# Nanobody edits against the Delphilin PDZ domain

The target is the PDZ domain of mouse Delphilin.

Target sequence: MPATNQGWPEDFGFQLGGSGPCFVIEVAEGSSAHAGGLRPGDQILEVEGLAVGGLSRERIVRLARRCPRVPPSLGVLPG

Starting nanobody, numbered sequentially along the chain: DVQLVESGGGLVQPGGSLRLSCAASGRIFSNYIMGWFRQAPGKEREFIGAISLGGGSAYYALSEKGRFTISRDNSKNTLYLQMNSLRPEDTAVYYCAAGGWYHPGRGLPSTYWGQGTLVTVSS

All structures and outcomes here are computed predictions, untested by experiment.

## A50Y and S110E

The first mutant enlarges binder A50 in CDR2 and makes S110 in CDR3 acidic. Their original contacts are unknown because the starting design cannot be placed reliably on the target. Predicted binding is greatly improved, and this mutant becomes the running best. Y50 lies against target L45 and E46 and hydrogen-bonds to the L45 backbone. E110 makes no lasting contact, so the tyrosine is the likelier contributor, although neither edit is tested alone.

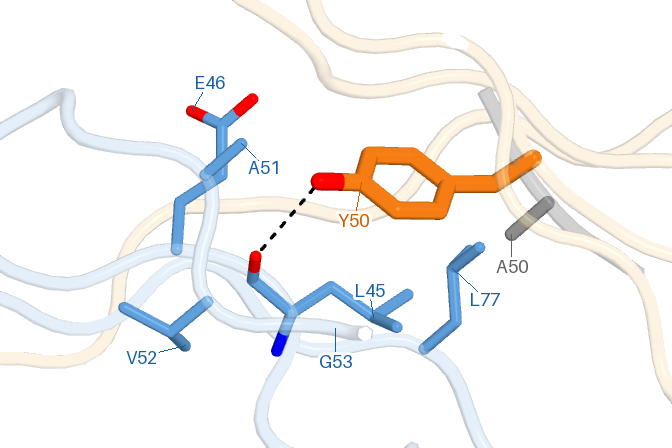
A50Y near target L45 and E46, with the old side chain gray, the new one orange and target residues blue. Only one of the repeated predictions is pictured each time, with dashes for its possible hydrogen bonds; the text goes by what most predictions agree on, which may be fewer bonds.

## S57G and G100A

Binder S57 in CDR2 grazes target A51, while G100 in CDR3 shares a backbone hydrogen bond with target strand residue V76. Predicted binding is sharply reduced, and no reliable complex emerges. An added methyl group may crowd the paired backbones, though greater flexibility at position 57 could also contribute.

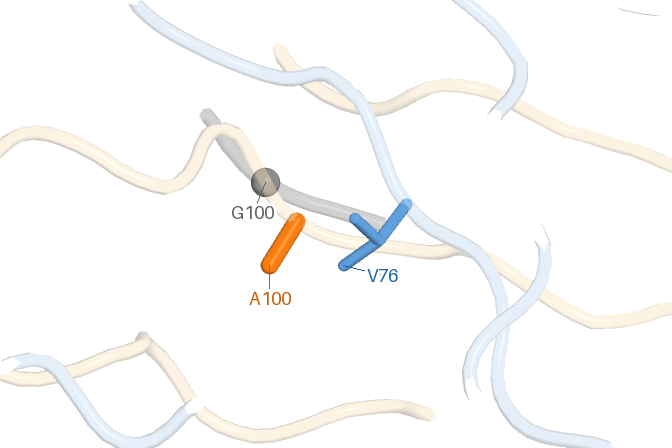
G100A beside target V76.

## L53I and G99A

Both original residues make only light contact, binder L53 with target E46 and binder G99 with target V76 and L77. The edits reduce predicted binding. I53 has no stable partner, and A99 rests against target L77. The bond from G100 to target V76 disappears, as does the contact of H103 with target S73, suggesting that the extra methyl displaces CDR3.

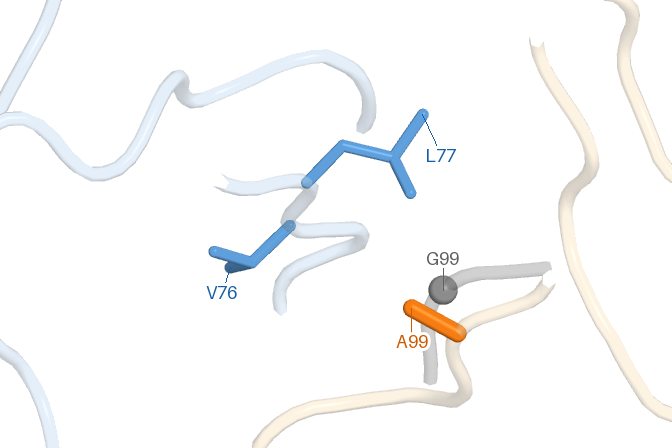
G99A beside target V76 and L77.

## G100L and P104Y

Larger side chains replace binder G100, the backbone partner of target V76, and P104, which sits against target P71. Predicted binding is greatly reduced, with no dependable placement of the nanobody. Leucine may obstruct the close approach to the strand, and losing proline may loosen CDR3.

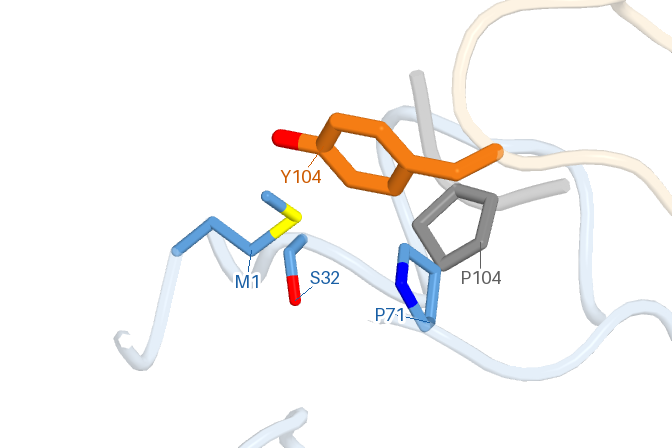
P104Y with target M1, S32 and P71.

## Y50L and Y102N

Binder Y50 contacts target L45 and E46. Binder Y102 lies against target G36, L38 and L74, with hydrogen bonds to the S32 and L74 backbones. Replacing both tyrosines strongly reduces predicted binding and leaves the binding mode unresolved. Asparagine is probably too small and polar for the leucine-lined patch, while leucine cannot supply the hydroxyl of Y50.

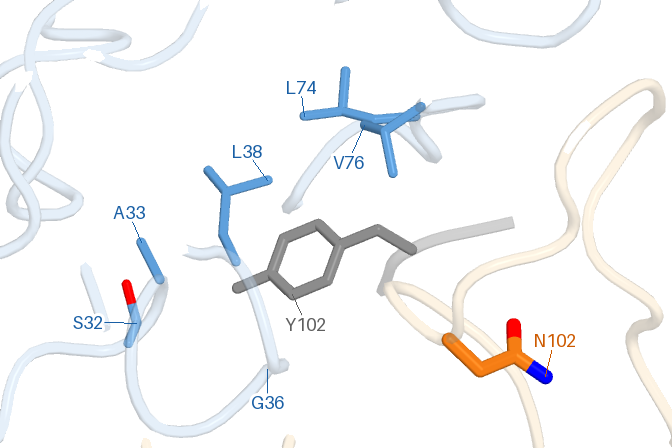
Y102N among target S32, G36, L38 and L74.

## Y50A, G54S, H103F and T111S

Binder Y50, bonded to the target L45 backbone, reverts to alanine. Of the other edited residues, G54 has no steady partner, H103 touches target S73, and T111 touches target P78. Predicted binding is reduced. F103 and S111 keep those contacts and S54 gains none, but A50 only brushes target L45 and L77. Losing the tyrosine's interactions without compensation is a plausible cause.

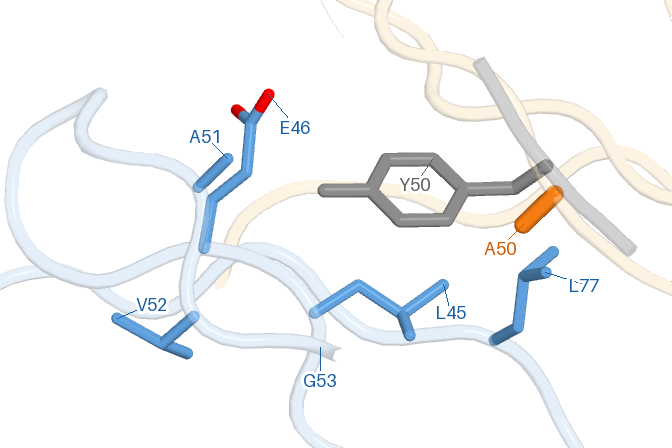
Y50A near target L45, E46 and L77.

## I33V, Y59R, W101Y and Y102F

Binder I33 in CDR1 touches target L45, E46, G75 and L77, and binder Y59 meets the target loops around P21 and G53. In CDR3, W101 spans target E46, G49 and S73 to G75, while Y102 bonds to the target S32 backbone.

This mutant shows reduced predicted binding. V33 retains only target L77, R59 shifts to target A51, and F102, lacking a hydroxyl, loses the bond to target S32. Y50 also loses its hydrogen bond. These losses seem to outweigh a new bond from Y101 to target E46 and added contacts with target Q43, P78 and G79.

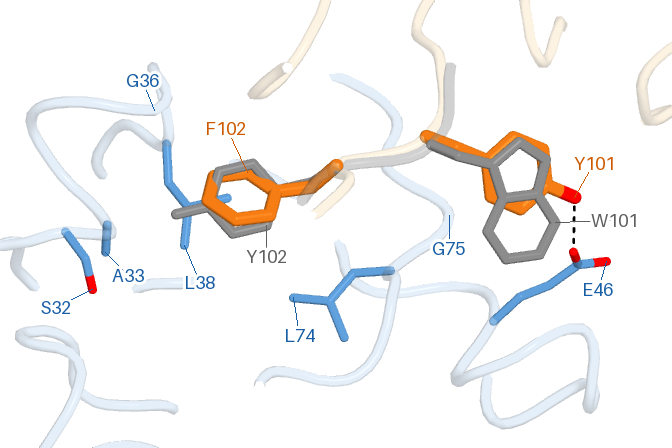
Y102F and W101Y with target S32, G36, L38, E46 and L74.

## G100W and H103Y

Bulky aromatics replace binder G100, paired with target V76, and H103, which rests on target S73. The reduction in predicted binding is large. W100 merely skims target L74 to V76, without the backbone bond, and Y103 has no persistent contact. Binder L108 also loses its backbone bond to target G36 and its contact with target V76, consistent with tryptophan pushing CDR3 away.

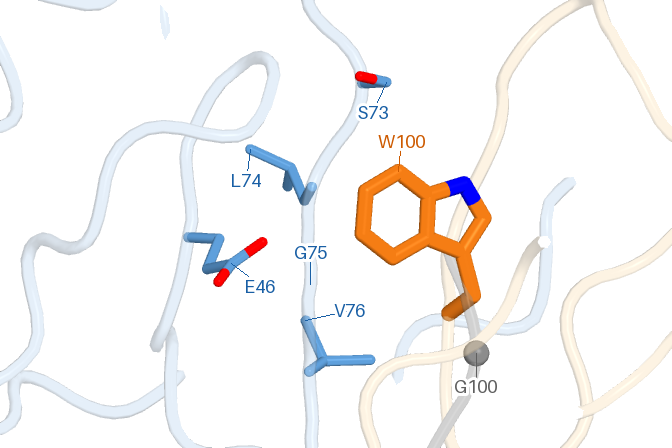
G100W near target E46 and S73 to V76.

## I33V, Y50A, H103F and T111S

Binder I33 and Y50, which both cover target L45 and E46, are shortened. H103 and T111, against target S73 and P78 respectively, change too. Predicted binding is greatly reduced, and the complex cannot be modelled with confidence. Trimming both side chains may leave the patch poorly covered when nothing compensates, but the edits cannot be separated.

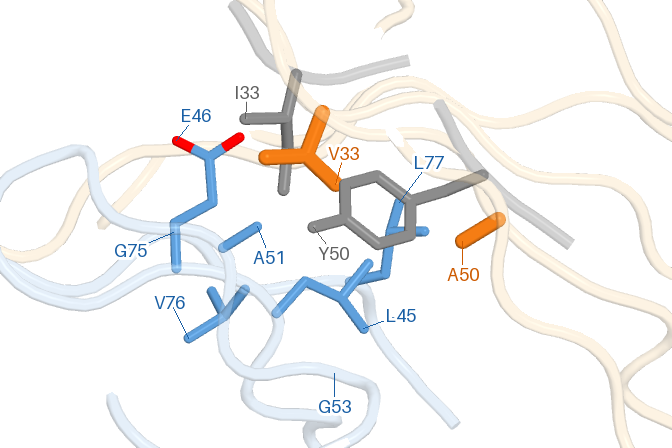
I33V and Y50A around target L45, E46 and L77.

## G100F and P104W

This mutant puts aromatic rings at binder G100, next to target V76, and P104, next to target P71. Predicted binding is reduced. F100 keeps the backbone bond and leans on target V76, while W104 reaches target M1, F12, S32, A33 and P71. However, binder L108 releases target G36 and V76, so the added surface may come at the expense of the loop's fit.

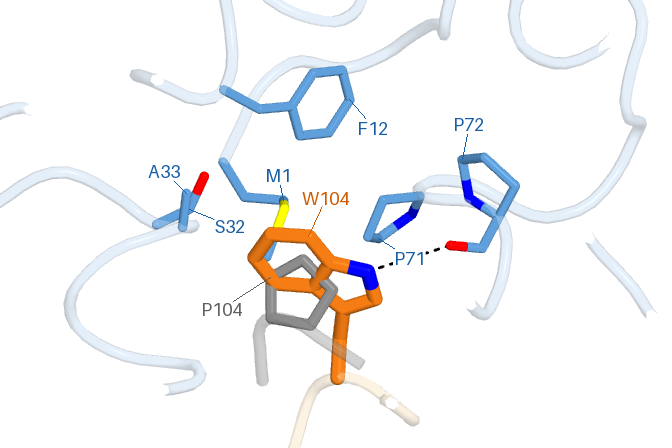
P104W among target M1, F12, S32, A33 and P71.

## W101Y and H103F

Binder W101 covers target E46, G49 and S73 to G75, and binder H103 touches target S73. With different aromatics at both positions, predicted binding is essentially unchanged, and the edits are not kept. Y101 covers less surface but hydrogen-bonds to target E46, F103 stays on target S73, and Y102 loses target L38. Both edited positions appear to tolerate another ring.

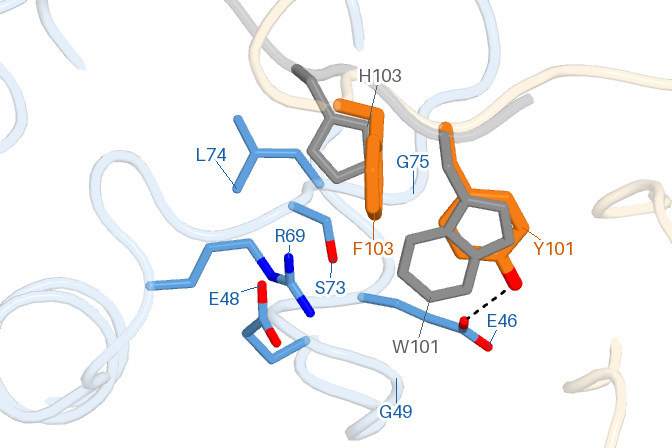
W101Y and H103F with target E46, S73, L74 and G75.

## G100L and T111Y

Leucine replaces binder G100, bonded to target V76, and tyrosine replaces T111, which contacts target P78. Together they reduce predicted binding. Y111 spreads over target R39, D42 and V76 to P78 and hydrogen-bonds to D42. Yet L100 lacks the backbone bond, and binder W101, Y102 and L108 each lose some packing. Crowding at position 100 probably outweighs the gains.

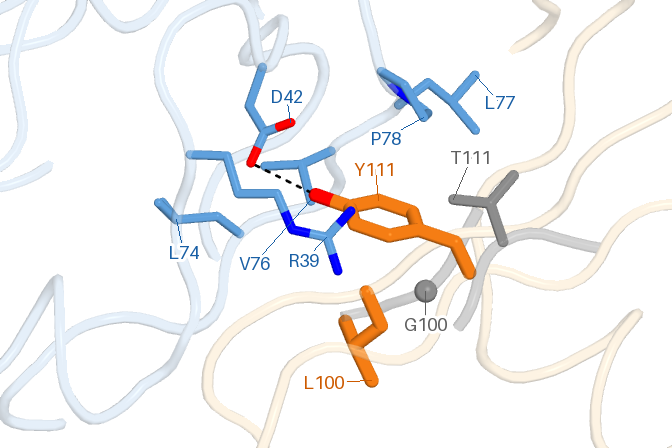
T111Y and G100L with target R39, D42, V76 and P78.

## R106G and G107T

Binder R106 has no regular partner, and G107 only grazes target G36. Predicted binding stays about the same, so the running best stands. T107 sits more closely against target G36, and G106 touches it lightly. This stretch of CDR3 seems to depend little on its side chains.

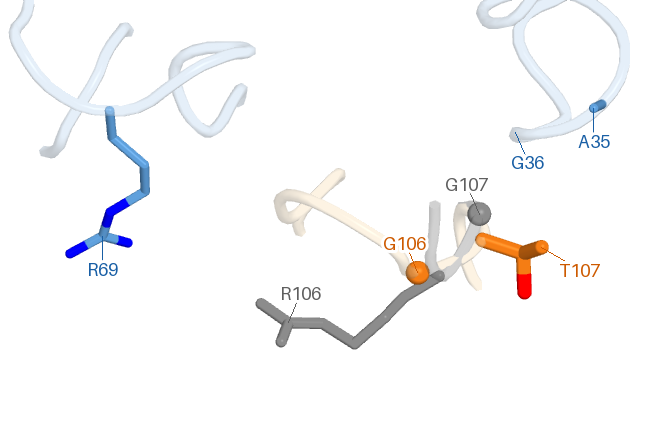
G107T and R106G near target A35, G36 and R69.

## G35A and T111W

Both edits add bulk, at binder G35, which just reaches target L77, and at T111, beside target P78. Predicted binding is severely reduced, and no trustworthy arrangement is found. There may be too little room at position 35, or tryptophan may be too large at 111.

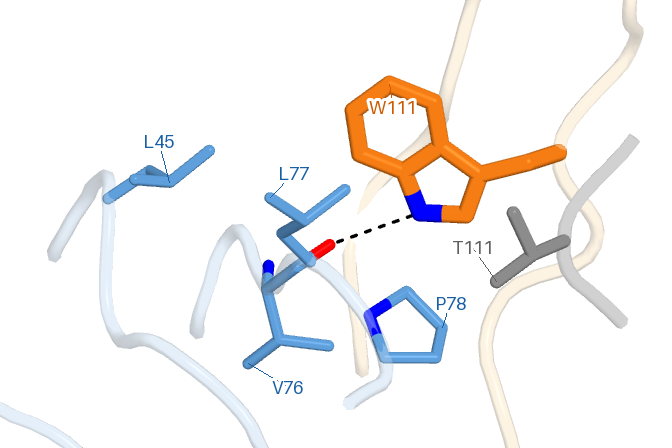
T111W with target L45, V76, L77 and P78.

## G35M and S57K

Long side chains replace binder G35 and S57, which lightly touch target L77 and A51 respectively. The mutant has much reduced predicted binding and no well-defined position on the target. A need for glycine at 35 would explain both this result and the G35A mutant, but each carries a second edit.

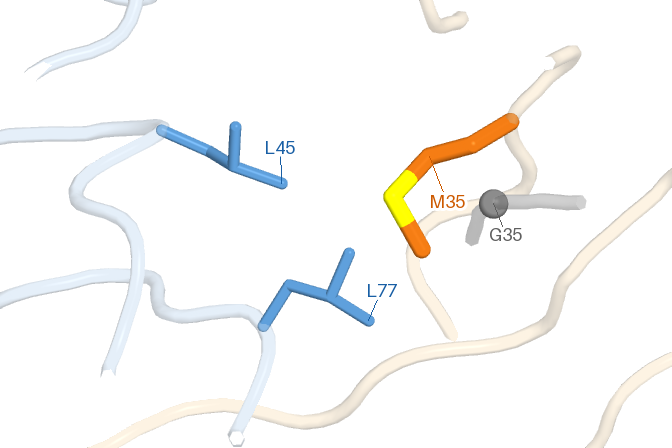
G35M near target L45 and L77.

## I28T, I33V, Y50A and L53S

Binder I28 makes no stable contact, I33 and Y50 both cover target L45 and E46, and L53 brushes target E46. Predicted binding is improved, and all four edits join S110E in the running best.

S53 hydrogen-bonds to target E46 through both side chain and backbone. V33 contacts target L45, E46 and L77, A50 contacts target L45, and T28 stays unengaged. Binder Y59 leaves target G20 and gains target L45, while Y102 loses its bond to target S32. Serine suits a carboxylate better than leucine does, which may explain why I33V and Y50A are tolerated in this combination.

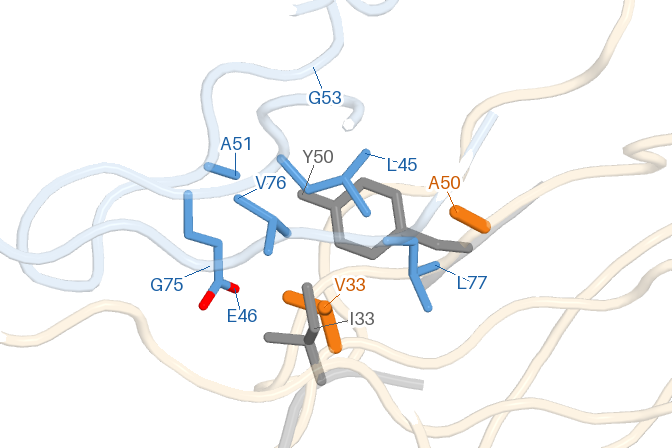
I33V and Y50A beside target L45, E46 and L77.

## N31T and P109A

Binder N31 in CDR1 has no consistent contact, and P109 in CDR3 skims target G36. The pair improves predicted binding and is carried forward. Neither new residue steadily touches the target. Instead, binder P104 gains target R69 and S73, and L108 forms its backbone bond with target G36, although W101 loses target E46, E48 and G49. Removing proline may let CDR3 settle differently, but direct contacts do not explain the gain.

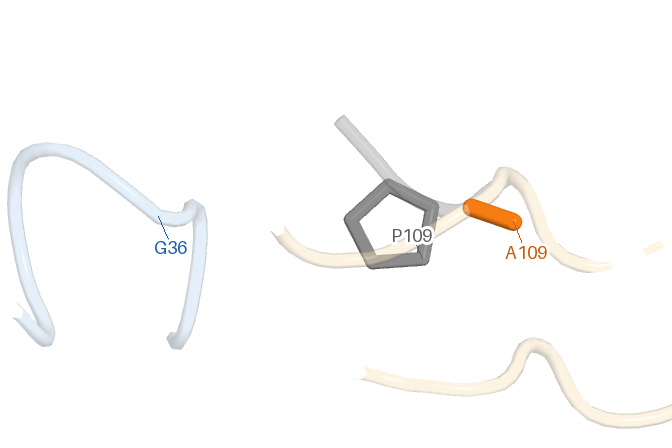
P109A near target G36.

## Y102P and P104I

Binder Y102 touches target G36, L38 and L74 and pairs with the L74 backbone, while binder P104 rests on target R69 to P71 and S73. Predicted binding is greatly reduced. P102 keeps only packing against target L74, I104 disengages, and L108 loses target G36 and V76. Proline has neither an aromatic ring nor a backbone NH, so it probably disrupts both packing and strand pairing at 102.

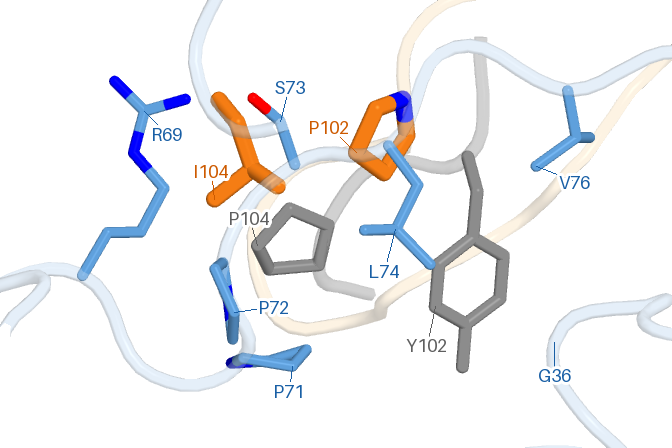
Y102P and P104I with target G36, R69, P71 and L74.

## The final design

The best design overall is the N31T and P109A mutant, whose predicted binding is greatly improved over the start and whose interface is modelled with confidence. It carries I28T, N31T, I33V, L53S, P109A and S110E, with position 50 back to alanine.

Final sequence: DVQLVESGGGLVQPGGSLRLSCAASGRTFSTYVMGWFRQAPGKEREFIGAISSGGGSAYYALSEKGRFTISRDNSKNTLYLQMNSLRPEDTAVYYCAAGGWYHPGRGLAETYWGQGTLVTVSS

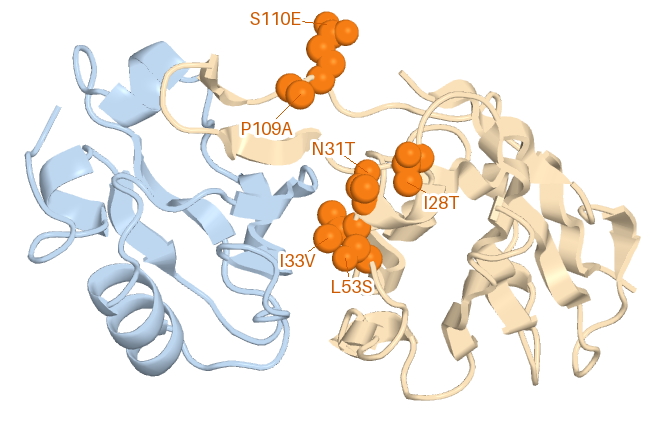
The final complex, with the target pale blue, the binder pale orange and side chains that differ from the start as orange spheres.

## What this target wants from a binder

The predictions favor a CDR3 held by backbone hydrogen bonds, from G100 to target V76, Y102 to target L74 and L108 to target G36. Around these, they favor an aromatic at 101 over target L74 and G75, tyrosine at 102 against target L38 and L74, and proline at 104 beside target P71. Binder positions 103, 106 and 107 appear more tolerant.

At target L45 and E46, the preferred combination is nonpolar cover from binder V33, A50 and the Y59 ring, with a small hydrogen-bond donor at 53. Designs with leucine at 53 fare better with tyrosine at 50. Framework aromatics complete the interface, F47 on target Q43, and F37 and W113 alongside CDR3 residue T111 on target P78.

The predictions disfavor replacing binder Y102 or enlarging binder glycines 35, 99 and especially 100, although these edits always come with others. Extra contacts from bulky side chains do not improve predicted binding when the CDR3 backbone bonds are lost in exchange.